Scientist: The target is a DUF91 domain-containing protein from a Thermoprotei archaeon, possibly just one domain of it: MYHGLKGSKVEVDVIIREGEVVAIEAESYAEEEDVDALALKTRYLERILGKRVAKAYIVAVNISKEALKRAKELGIEAISGNTVG

The starting binder is a nanobody: QVQLVESGGGLVQAGGSLRLSCAASGRTFLTFVMGWFRQAQGKEREFVATIRWSTGDTYYTNSVKGRFTISRDDATNTVYLQMNSLKPEDTAIYYCAANVSVNADEYKFNGPSVYWGQGTQVTVSS

Predicted starting complex, target first:
Amino acid sequence: MYHGLKGSKVEVDVIIREGEVVAIEAESYAEEEDVDALALKTRYLERILGKRVAKAYIVAVNISKEALKRAKELGIEAISGNTVG
Amino acid sequence: QVQLVESGGGLVQAGGSLRLSCAASGRTFLTFVMGWFRQAQGKEREFVATIRWSTGDTYYTNSVKGRFTISRDDATNTVYLQMNSLKPEDTAIYYCAANVSVNADEYKFNGPSVYWGQGTQVTVSS
């Protein structure tokens, strides 16, 4: 099961399965700022739902080396076709 | 990066109270779990208390339940540890820690997502 958040500055796909919340963000080109934004959205999502987010993914066609490093630091799993930079 | 500055440690008699503070700066908007660990001389660093920032849920090691209270101030990115009914065995260096990982565990802080303060000494005399 997943949800999108409505009417908000927060645009993230949410999957809820057996009480686990998973956040997913898709980008054509992911930069460090996109990774930071996903982390912030994830914190906001936790506040709204009253539950921890178990996993967060950033899915991109292209991702910068800086964004990859940032994702690893923040515990965000990056899935991309290319690393650029 | 997150920088952490602890304060409030000191010498106190058994039965007394202290309040520790930890101010976070830098990329604090990414902190998921924050709290306190302690290390007594000759022992390993151990979990004391943490709070999950977004939900406000709190977690404590058994030996401090009922005596210590962790709280937070969102506006100042500060966590507090109110320590009441202090015992000589609470003597340790208390470290503030922040975990910026989405996957942050509330009890175990490991890896590159964890930032530590320099520590503040708490000494409880009998």
């Amino acid at each position: 099961m997943y949800h999108g958040l409505k009417g908000s500055k927060v645009e993230v796909d949410v999957i809820i399965r057996e009480g686990e919340v998973v956040a997913i963000e898709a980008e054509s080109y992911a930069e460090e700022e996109d990774v930071d934004a996903l982390a912030l959205k994830t914190r906001y999502l936790e506040r709204i739902l009253g539950k921890r987010v178990a996993k967060a993914y950033i899915v991109a066609v292209n991702i910068s080396k800086e964004a990859l490093k940032r994702a690893k630091e923040l515990g965000i799993e990056a899935i991309s076709g290319n690393t650029v930079g | 990066q997150v920088q952490l500055v602890e304060s409030g440690g000191g010498l106190v008699q058994a039965g007394g109270s202290l309040r520790l503070s930890c101010a976070a700066s830098g990329r604090t908007f990414l902190t998921f779990v924050m709290g306190w660990f302690r290390q007594a001389q000759g022992k390993e660093r151990e979990f004391v208390a943490t709070i999950r920032w977004s939900t406000g849920d709190t977690y404590y090691t058994n030996s401090v339940k009922g005596r210590f209270t962790i709280s937070r101030d969102d506006a100042t990115n500060t966590v507090y540890l109110q320590m009441n009914s202090l015992k000589p065995e609470d003597t340790a260096i208390y470290y503030c820690a922040a975990n910026v990982s989405v996957n942050a565990d509330e009890y175990k802080f490991n890896g590159p997502s964890v930032y530590w303060g320099q520590g503040t000494q708490v000494t409880v005399s009998s």

Where does it sit?

Colleague: Against two helical stretches of the target, around Asp36 to Arg47 and Arg70 to Leu74, plus neighbouring loop and strand residues, Arg52 to Ala56, Gly75 and Ile76. Numbering is sequential along each chain, with no antibody scheme. All structures and outcomes here are computed, not measured.

Scientist: Take Val102→Pro in the binder's CDR3. The valine packs against target Thr42, Ala56 and Ile76 and forms a backbone hydrogen bond with Leu74. What happens?

Colleague: The modelled interaction gets weaker, and no reliable pose emerges. Proline lacks an amide hydrogen and restricts the backbone, which may disturb that pairing.

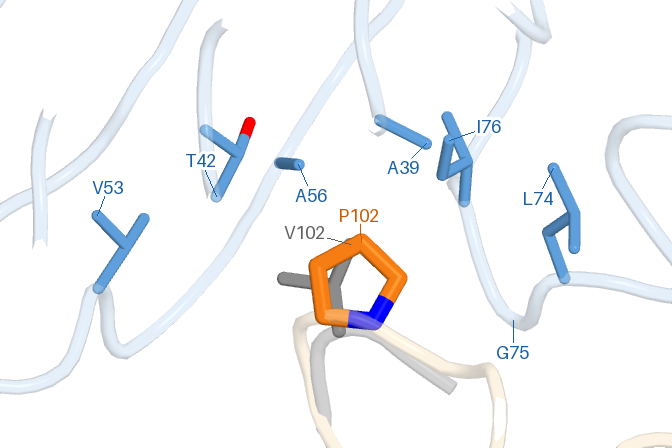
Val102→Pro near target Thr42, Ala56, Leu74 and Ile76, with the old side chain gray, the new one orange and target residues blue. These views use one predicted model apiece and draw its polar contacts as dashes; the description keeps to bonds found in a majority of the models.

Scientist: And Pro112→Gly in CDR3? That proline only grazes target Glu73.

Colleague: It scores far below the starting design, with no dependable placement. So little contact suggests the proline's job is to hold the loop's shape.

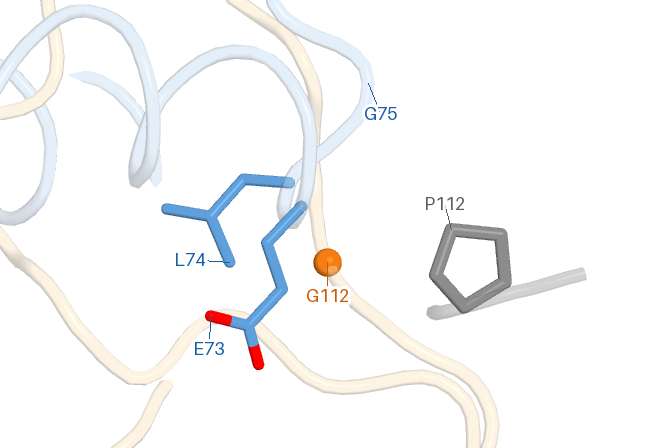
Pro112→Gly, overlaid on the starting pose, near target Glu73, Leu74 and Gly75.

Scientist: What about Val102→Gly, removing the side chain that rests on target Thr42, Ala56 and Ile76?

Colleague: The modelled interaction gets much weaker, and the pose is uncertain. Glycine probably leaves that patch unfilled and loosens the loop.

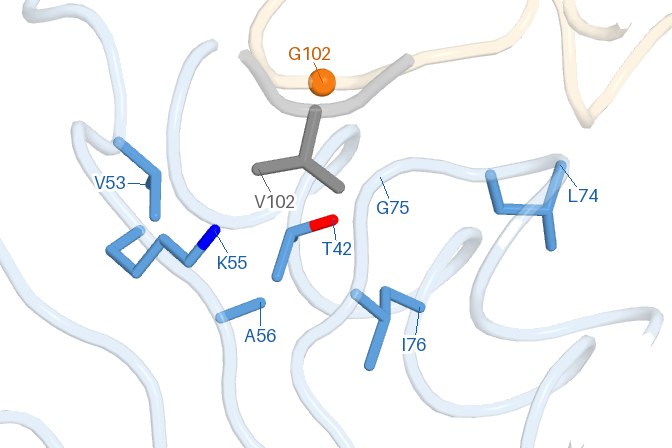
Val102→Gly near target Thr42, Ala56, Leu74 and Ile76.

Scientist: And Val102→Trp, putting a large ring against the same patch?

Colleague: This mutant falls far below the start and has no trustworthy pose. The space likely suits something valine-sized.

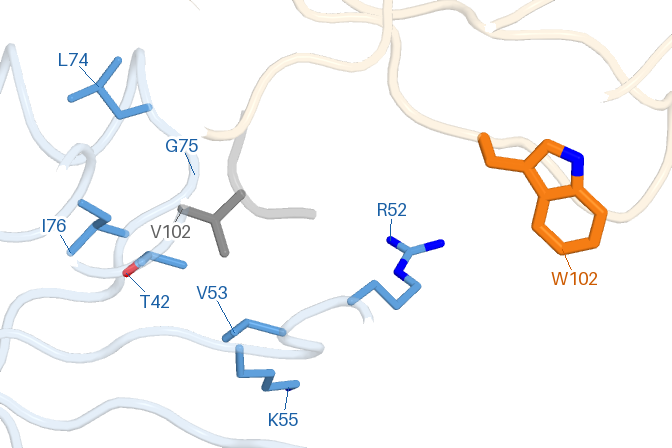
Val102→Trp, overlaid on the starting pose, near target Thr42, Val53, Leu74 and Ile76.

Scientist: CDR3's Ala104 makes a backbone hydrogen bond to target Arg52. How does Ala104→Gly fare?

Colleague: Far below the start, with its placement unresolved. Glycine could make the same bond, so added flexibility is a plausible cause.

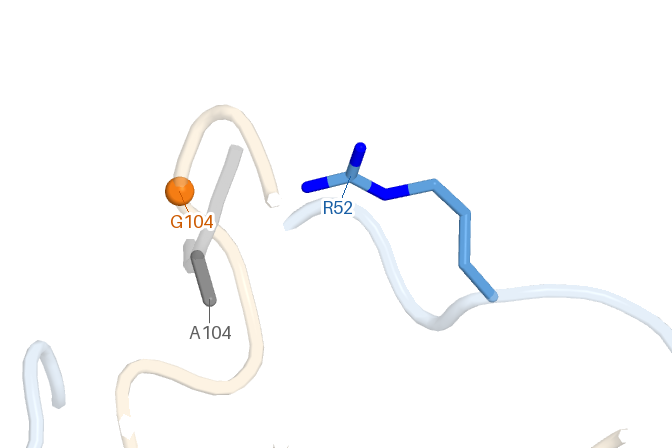
Ala104→Gly, overlaid on the starting pose, beside target Arg52.

Scientist: In CDR1, Arg27 forms a salt bridge with target Glu32 and lies against Arg70, a like charge. What does Arg27→Lys do?

Colleague: It scores about level, so arginine stays. Lysine bridges to target Asp36 instead and remains near Arg70, while binder Asn103 loses its backbone bond to target Arg52. Either positive side chain seems to find an acidic partner.

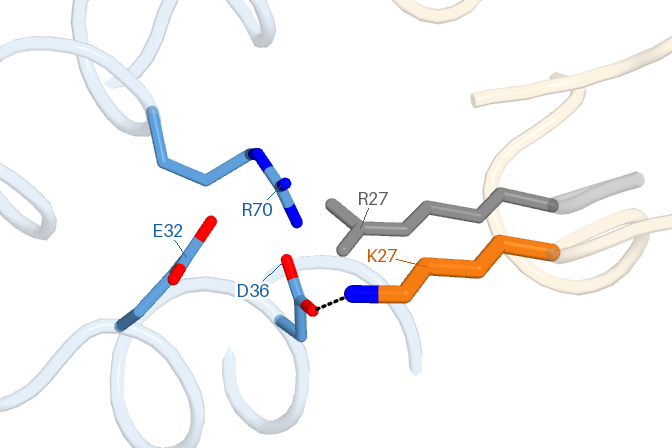
Arg27→Lys near target Glu32, Asp36 and Arg70.

Scientist: Leu30 in CDR1 leans on target Leu74. What about Leu30→Glu?

Colleague: The modelled interaction weakens. Glutamate still touches Leu74 and gains a salt bridge with target Arg70, but it sits near the negative Asp36, and binder Arg27 stops packing on Arg70. The new bridge apparently doesn't repay the cost of placing a charge here.

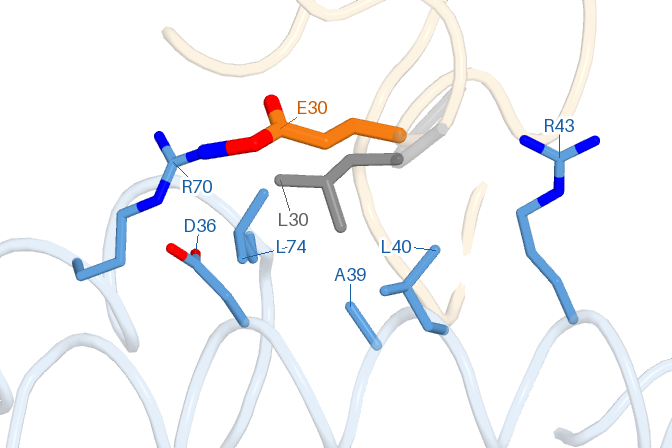
Leu30→Glu near target Asp36, Arg70 and Leu74.

Scientist: Phe32, also in CDR1, lies across target Thr42, Arg43 and Glu46. What comes of Phe32→Gly?

Colleague: The modelled interaction gets stronger, and this mutant becomes the current lead. Glycine makes no lasting contact, but its neighbours rearrange. Binder Phe29 and Thr31 now pack on target Ala39. Binder Leu30 leaves target Leu74 and forms a backbone bond to Arg43, while binder Thr28 and Phe29 lose theirs. Removing the ring may let CDR1 settle better against the helix.

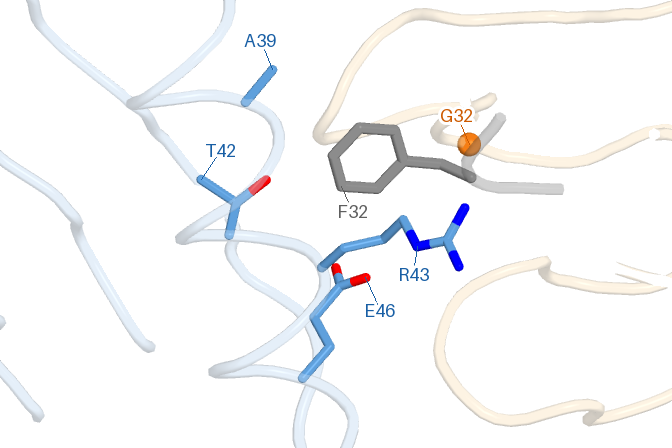
Phe32→Gly near target Ala39, Thr42, Arg43 and Glu46.

Scientist: On this lead, binder Pro112 brushes target Lys72 and Glu73. How does Pro112→Gly do here?

Colleague: It scores far below the current lead, again without a credible pose. The loop seems to need proline's stiffness in both backgrounds.

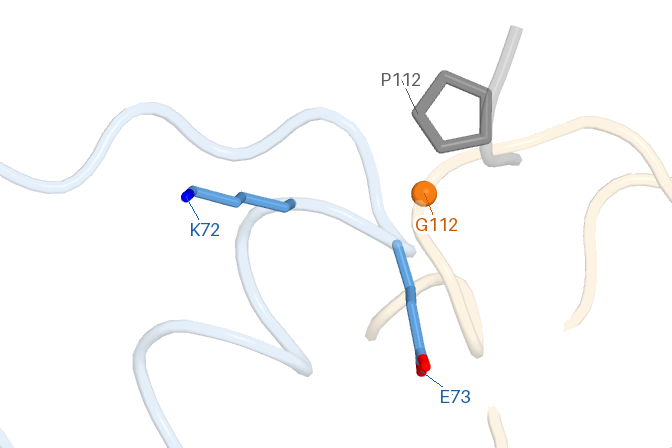
Pro112→Gly, overlaid on the lead's pose, near target Lys72 and Glu73.

Scientist: Binder Val102 now packs against target Ala39 and Ile76, keeping its backbone bond with Leu74. And Val102→Pro?

Colleague: The modelled interaction gets much weaker, and the binder can't be placed with confidence. That again fits a backbone pairing that proline disrupts.

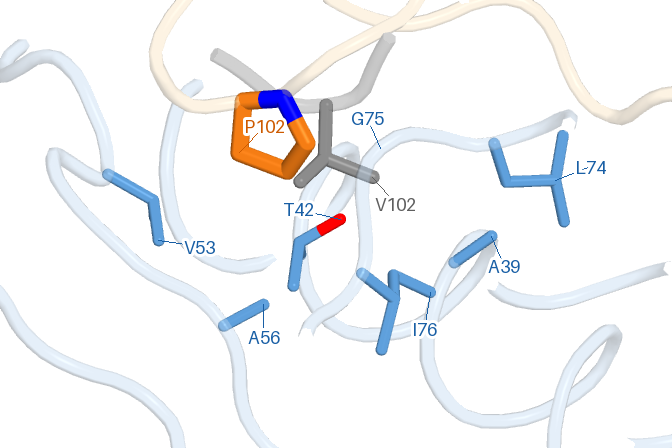
Val102→Pro near target Ala39, Leu74 and Ile76.

Scientist: In CDR2, Thr55 rests on target Glu46. What does Thr55→Pro give?

Colleague: A mutant far below the current lead. Proline makes no stable contact, and binder Ser54 loses both its packing and its hydrogen bond with Glu46. Binder Asn103 also loses its backbone bond to target Arg52, though binder Arg27 gains a bridge to target Asp36. Proline probably bends the turn that presents Ser54.

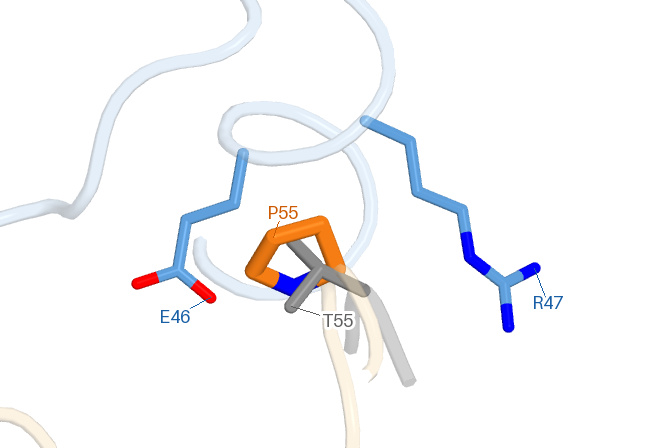
Thr55→Pro near target Glu46 and Arg47.

Scientist: Binder Arg27 currently bridges to target Glu73 and lies against Arg70. What about Arg27→Trp?

Colleague: It scores below the lead. Tryptophan packs on target Arg70 and Leu74, but the salt bridge goes, and binder Thr31 comes off target Arg43. Since lysine was tolerated earlier, positive charge may matter more here than extra packing.

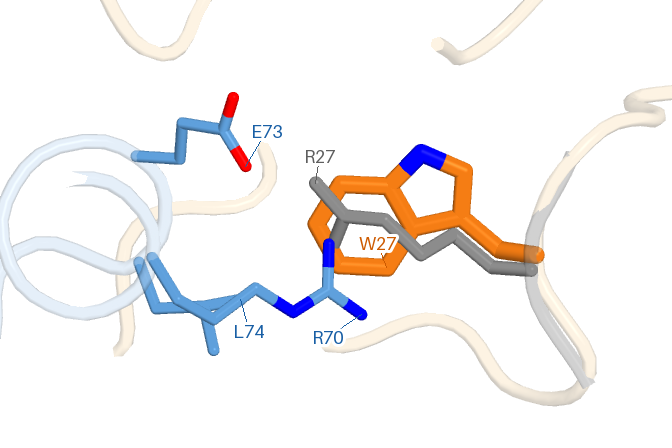
Arg27→Trp near target Arg70, Glu73 and Leu74.

Scientist: Ser101 in CDR3 skims target Glu73, Leu74 and Gly75. And Ser101→Gly?

Colleague: The modelled interaction is essentially unchanged, and serine stays. Glycine still skims Leu74 and Gly75. Binder Val102 picks up target Ala56, while binder Thr55 loses target Glu46 and binder Asn103 its backbone bond to target Arg52. The serine side chain appears to contribute little.

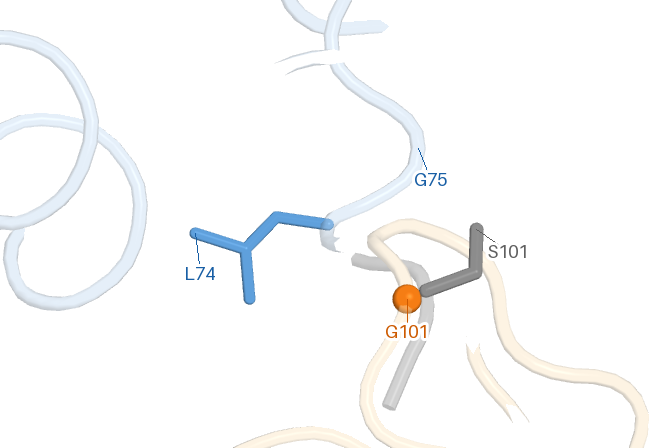
Ser101→Gly near target Leu74 and Gly75.

Scientist: Its neighbour Val100 packs against target Leu74. How does Val100→Glu fare?

Colleague: Below the current lead. Glutamate gives up Leu74 and makes a hydrogen bond involving backbone with target Arg43. CDR1 shifts too: Leu30 gains target Ala39, Leu40 and Leu74, but Arg27 loses its packing on target Arg70 and its bridge to Glu73, and Phe29 leaves target Ala39. A charge likely suits this nonpolar spot poorly.

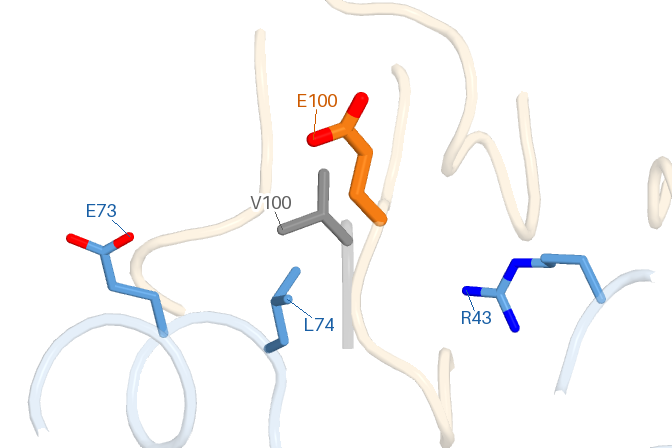
Val100→Glu near target Arg43, Glu73 and Leu74.

Scientist: Asp105 in CDR3 has only a glancing contact with target Arg52. What about Asp105→Val?

Colleague: The modelled interaction gets weaker. Valine grazes Arg52 just as lightly, so the contacts don't explain it. Losing a negative charge near that arginine is one possibility.

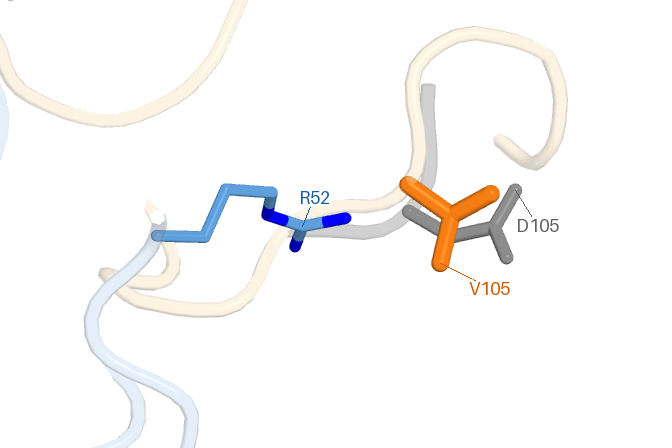
Asp105→Val beside target Arg52.

Scientist: And Val102→Ala, shortening the binder side chain that meets target Ala39 and Ile76?

Colleague: It lands far below the lead. Alanine keeps the backbone bond with target Leu74 but loses both packing contacts, which suggests the bond alone is not enough.

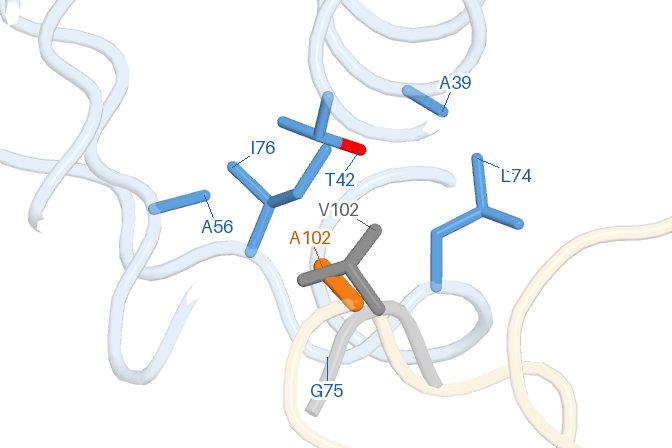
Val102→Ala near target Ala39, Leu74 and Ile76.

Scientist: Ser113 in CDR3 hydrogen-bonds to the backbone of target Glu73. What does Ser113→Lys do?

Colleague: The modelled interaction weakens sharply. Lysine lies against target Glu73 and Gly75 with no salt bridge, and the serine's bond is gone, although binder Tyr115 gains one to Glu73. A short hydroxyl side chain seems to fit this close approach better.

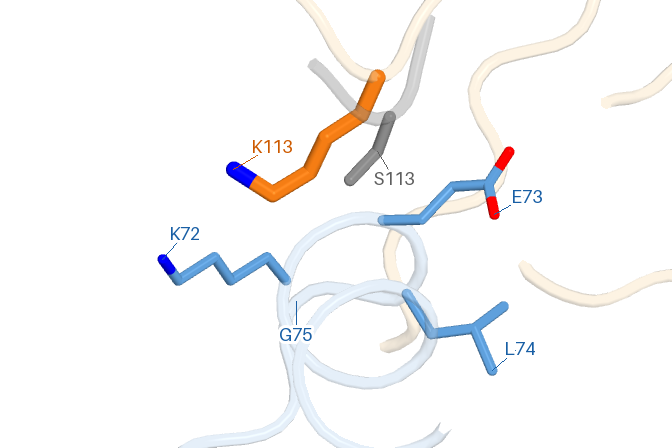
Ser113→Lys near target Lys72, Glu73 and Gly75.

Scientist: In the current lead, binder Leu30 has a backbone bond to target Arg43. How does Leu30→Glu do in this setting?

Colleague: It scores below the lead. Glutamate keeps that bond and packs on Arg43. Binder Arg27 trades target Glu73 for bridges to Glu32 and Asp36, and binder Val102 gains target Ala56. However, binder Phe29 comes off target Ala39, and binder Thr31 off target Arg43. In both backgrounds, the charge seems to unsettle CDR1's packing.

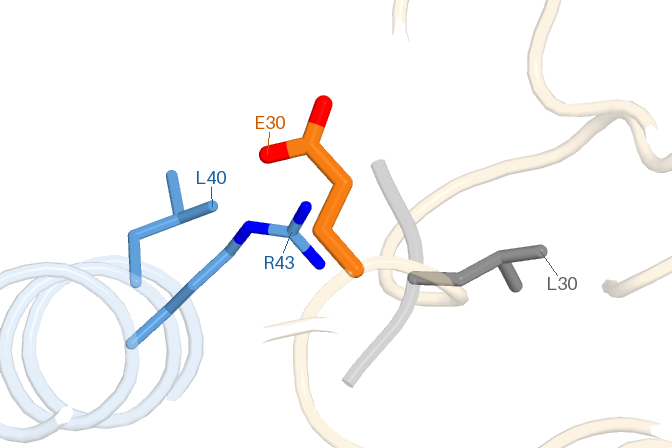
Leu30→Glu near target Leu40 and Arg43.

Scientist: Thr31 in CDR1 sits against target Ala39 and Arg43. What about Thr31→Ile?

Colleague: The modelled interaction gets stronger, and the substitution is kept. Isoleucine holds on to Ala39 and reaches target Leu74 in place of Arg43. Binder Val102 adds target Lys55 and Ala56, binder Asn103 swaps its backbone bond to target Arg52 for a side-chain one, and binder Thr55 leaves target Glu46. Isoleucine is branched like threonine but larger and nonpolar, so it probably fills the space between the two helices better.

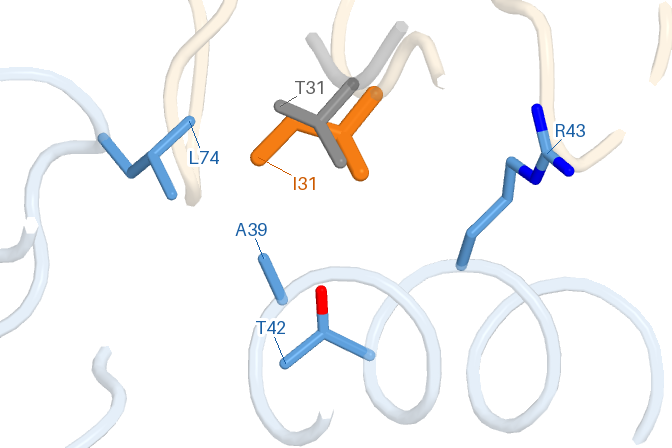
Thr31→Ile near target Ala39, Arg43 and Leu74.

Scientist: Which design comes out best overall?

Colleague: Phe32→Gly + Thr31→Ile. It scores far above the start, though confidence in its predicted interface is only moderate. Its sequence is: QVQLVESGGGLVQAGGSLRLSCAASGRTFLIGVMGWFRQAQGKEREFVATIRWSTGDTYYTNSVKGRFTISRDDATNTVYLQMNSLKPEDTAIYYCAANVSVNADEYKFNGPSVYWGQGTQVTVSS

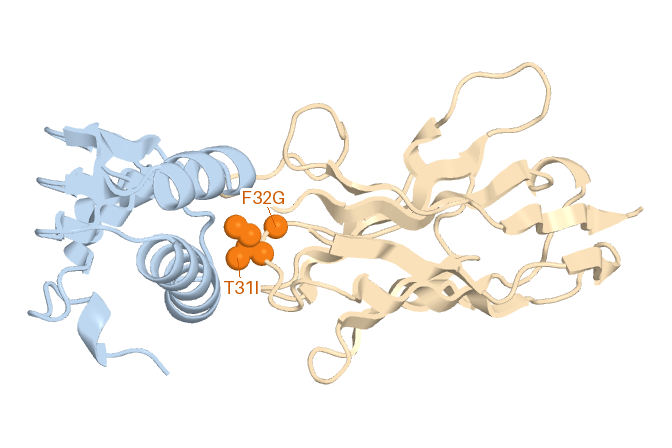
The final complex, with the target pale blue, the binder pale orange and the changed side chains at positions 31 and 32 as orange spheres.

Scientist: So what does this target want from a binder?

Colleague: The predictions favor compact nonpolar side chains at the centre: binder Ile31 on target Ala39 and Leu74, and binder Val102 on target Val53, Lys55, Ala56 and Ile76, with its backbone paired to Leu74. Binder Phe29 covers target Asp36, Ala39 and Leu40, and glycine does better than phenylalanine at binder position 32.

Around that centre, they favor small hydrogen-bonding residues, with binder Ser54 on target Glu46 and binder Ser113 on the backbone of target Glu73, plus a positive side chain at binder position 27. Target Arg52 is held by binder Asn103, Ala104 and Glu106, with Asp105 nearby.

In the binder, the predictions argue against resizing Val102, proline at 55 or 102, glycine at 104 or 112, glutamate at 30 or 100, tryptophan at 27, valine at 105 and lysine at 113.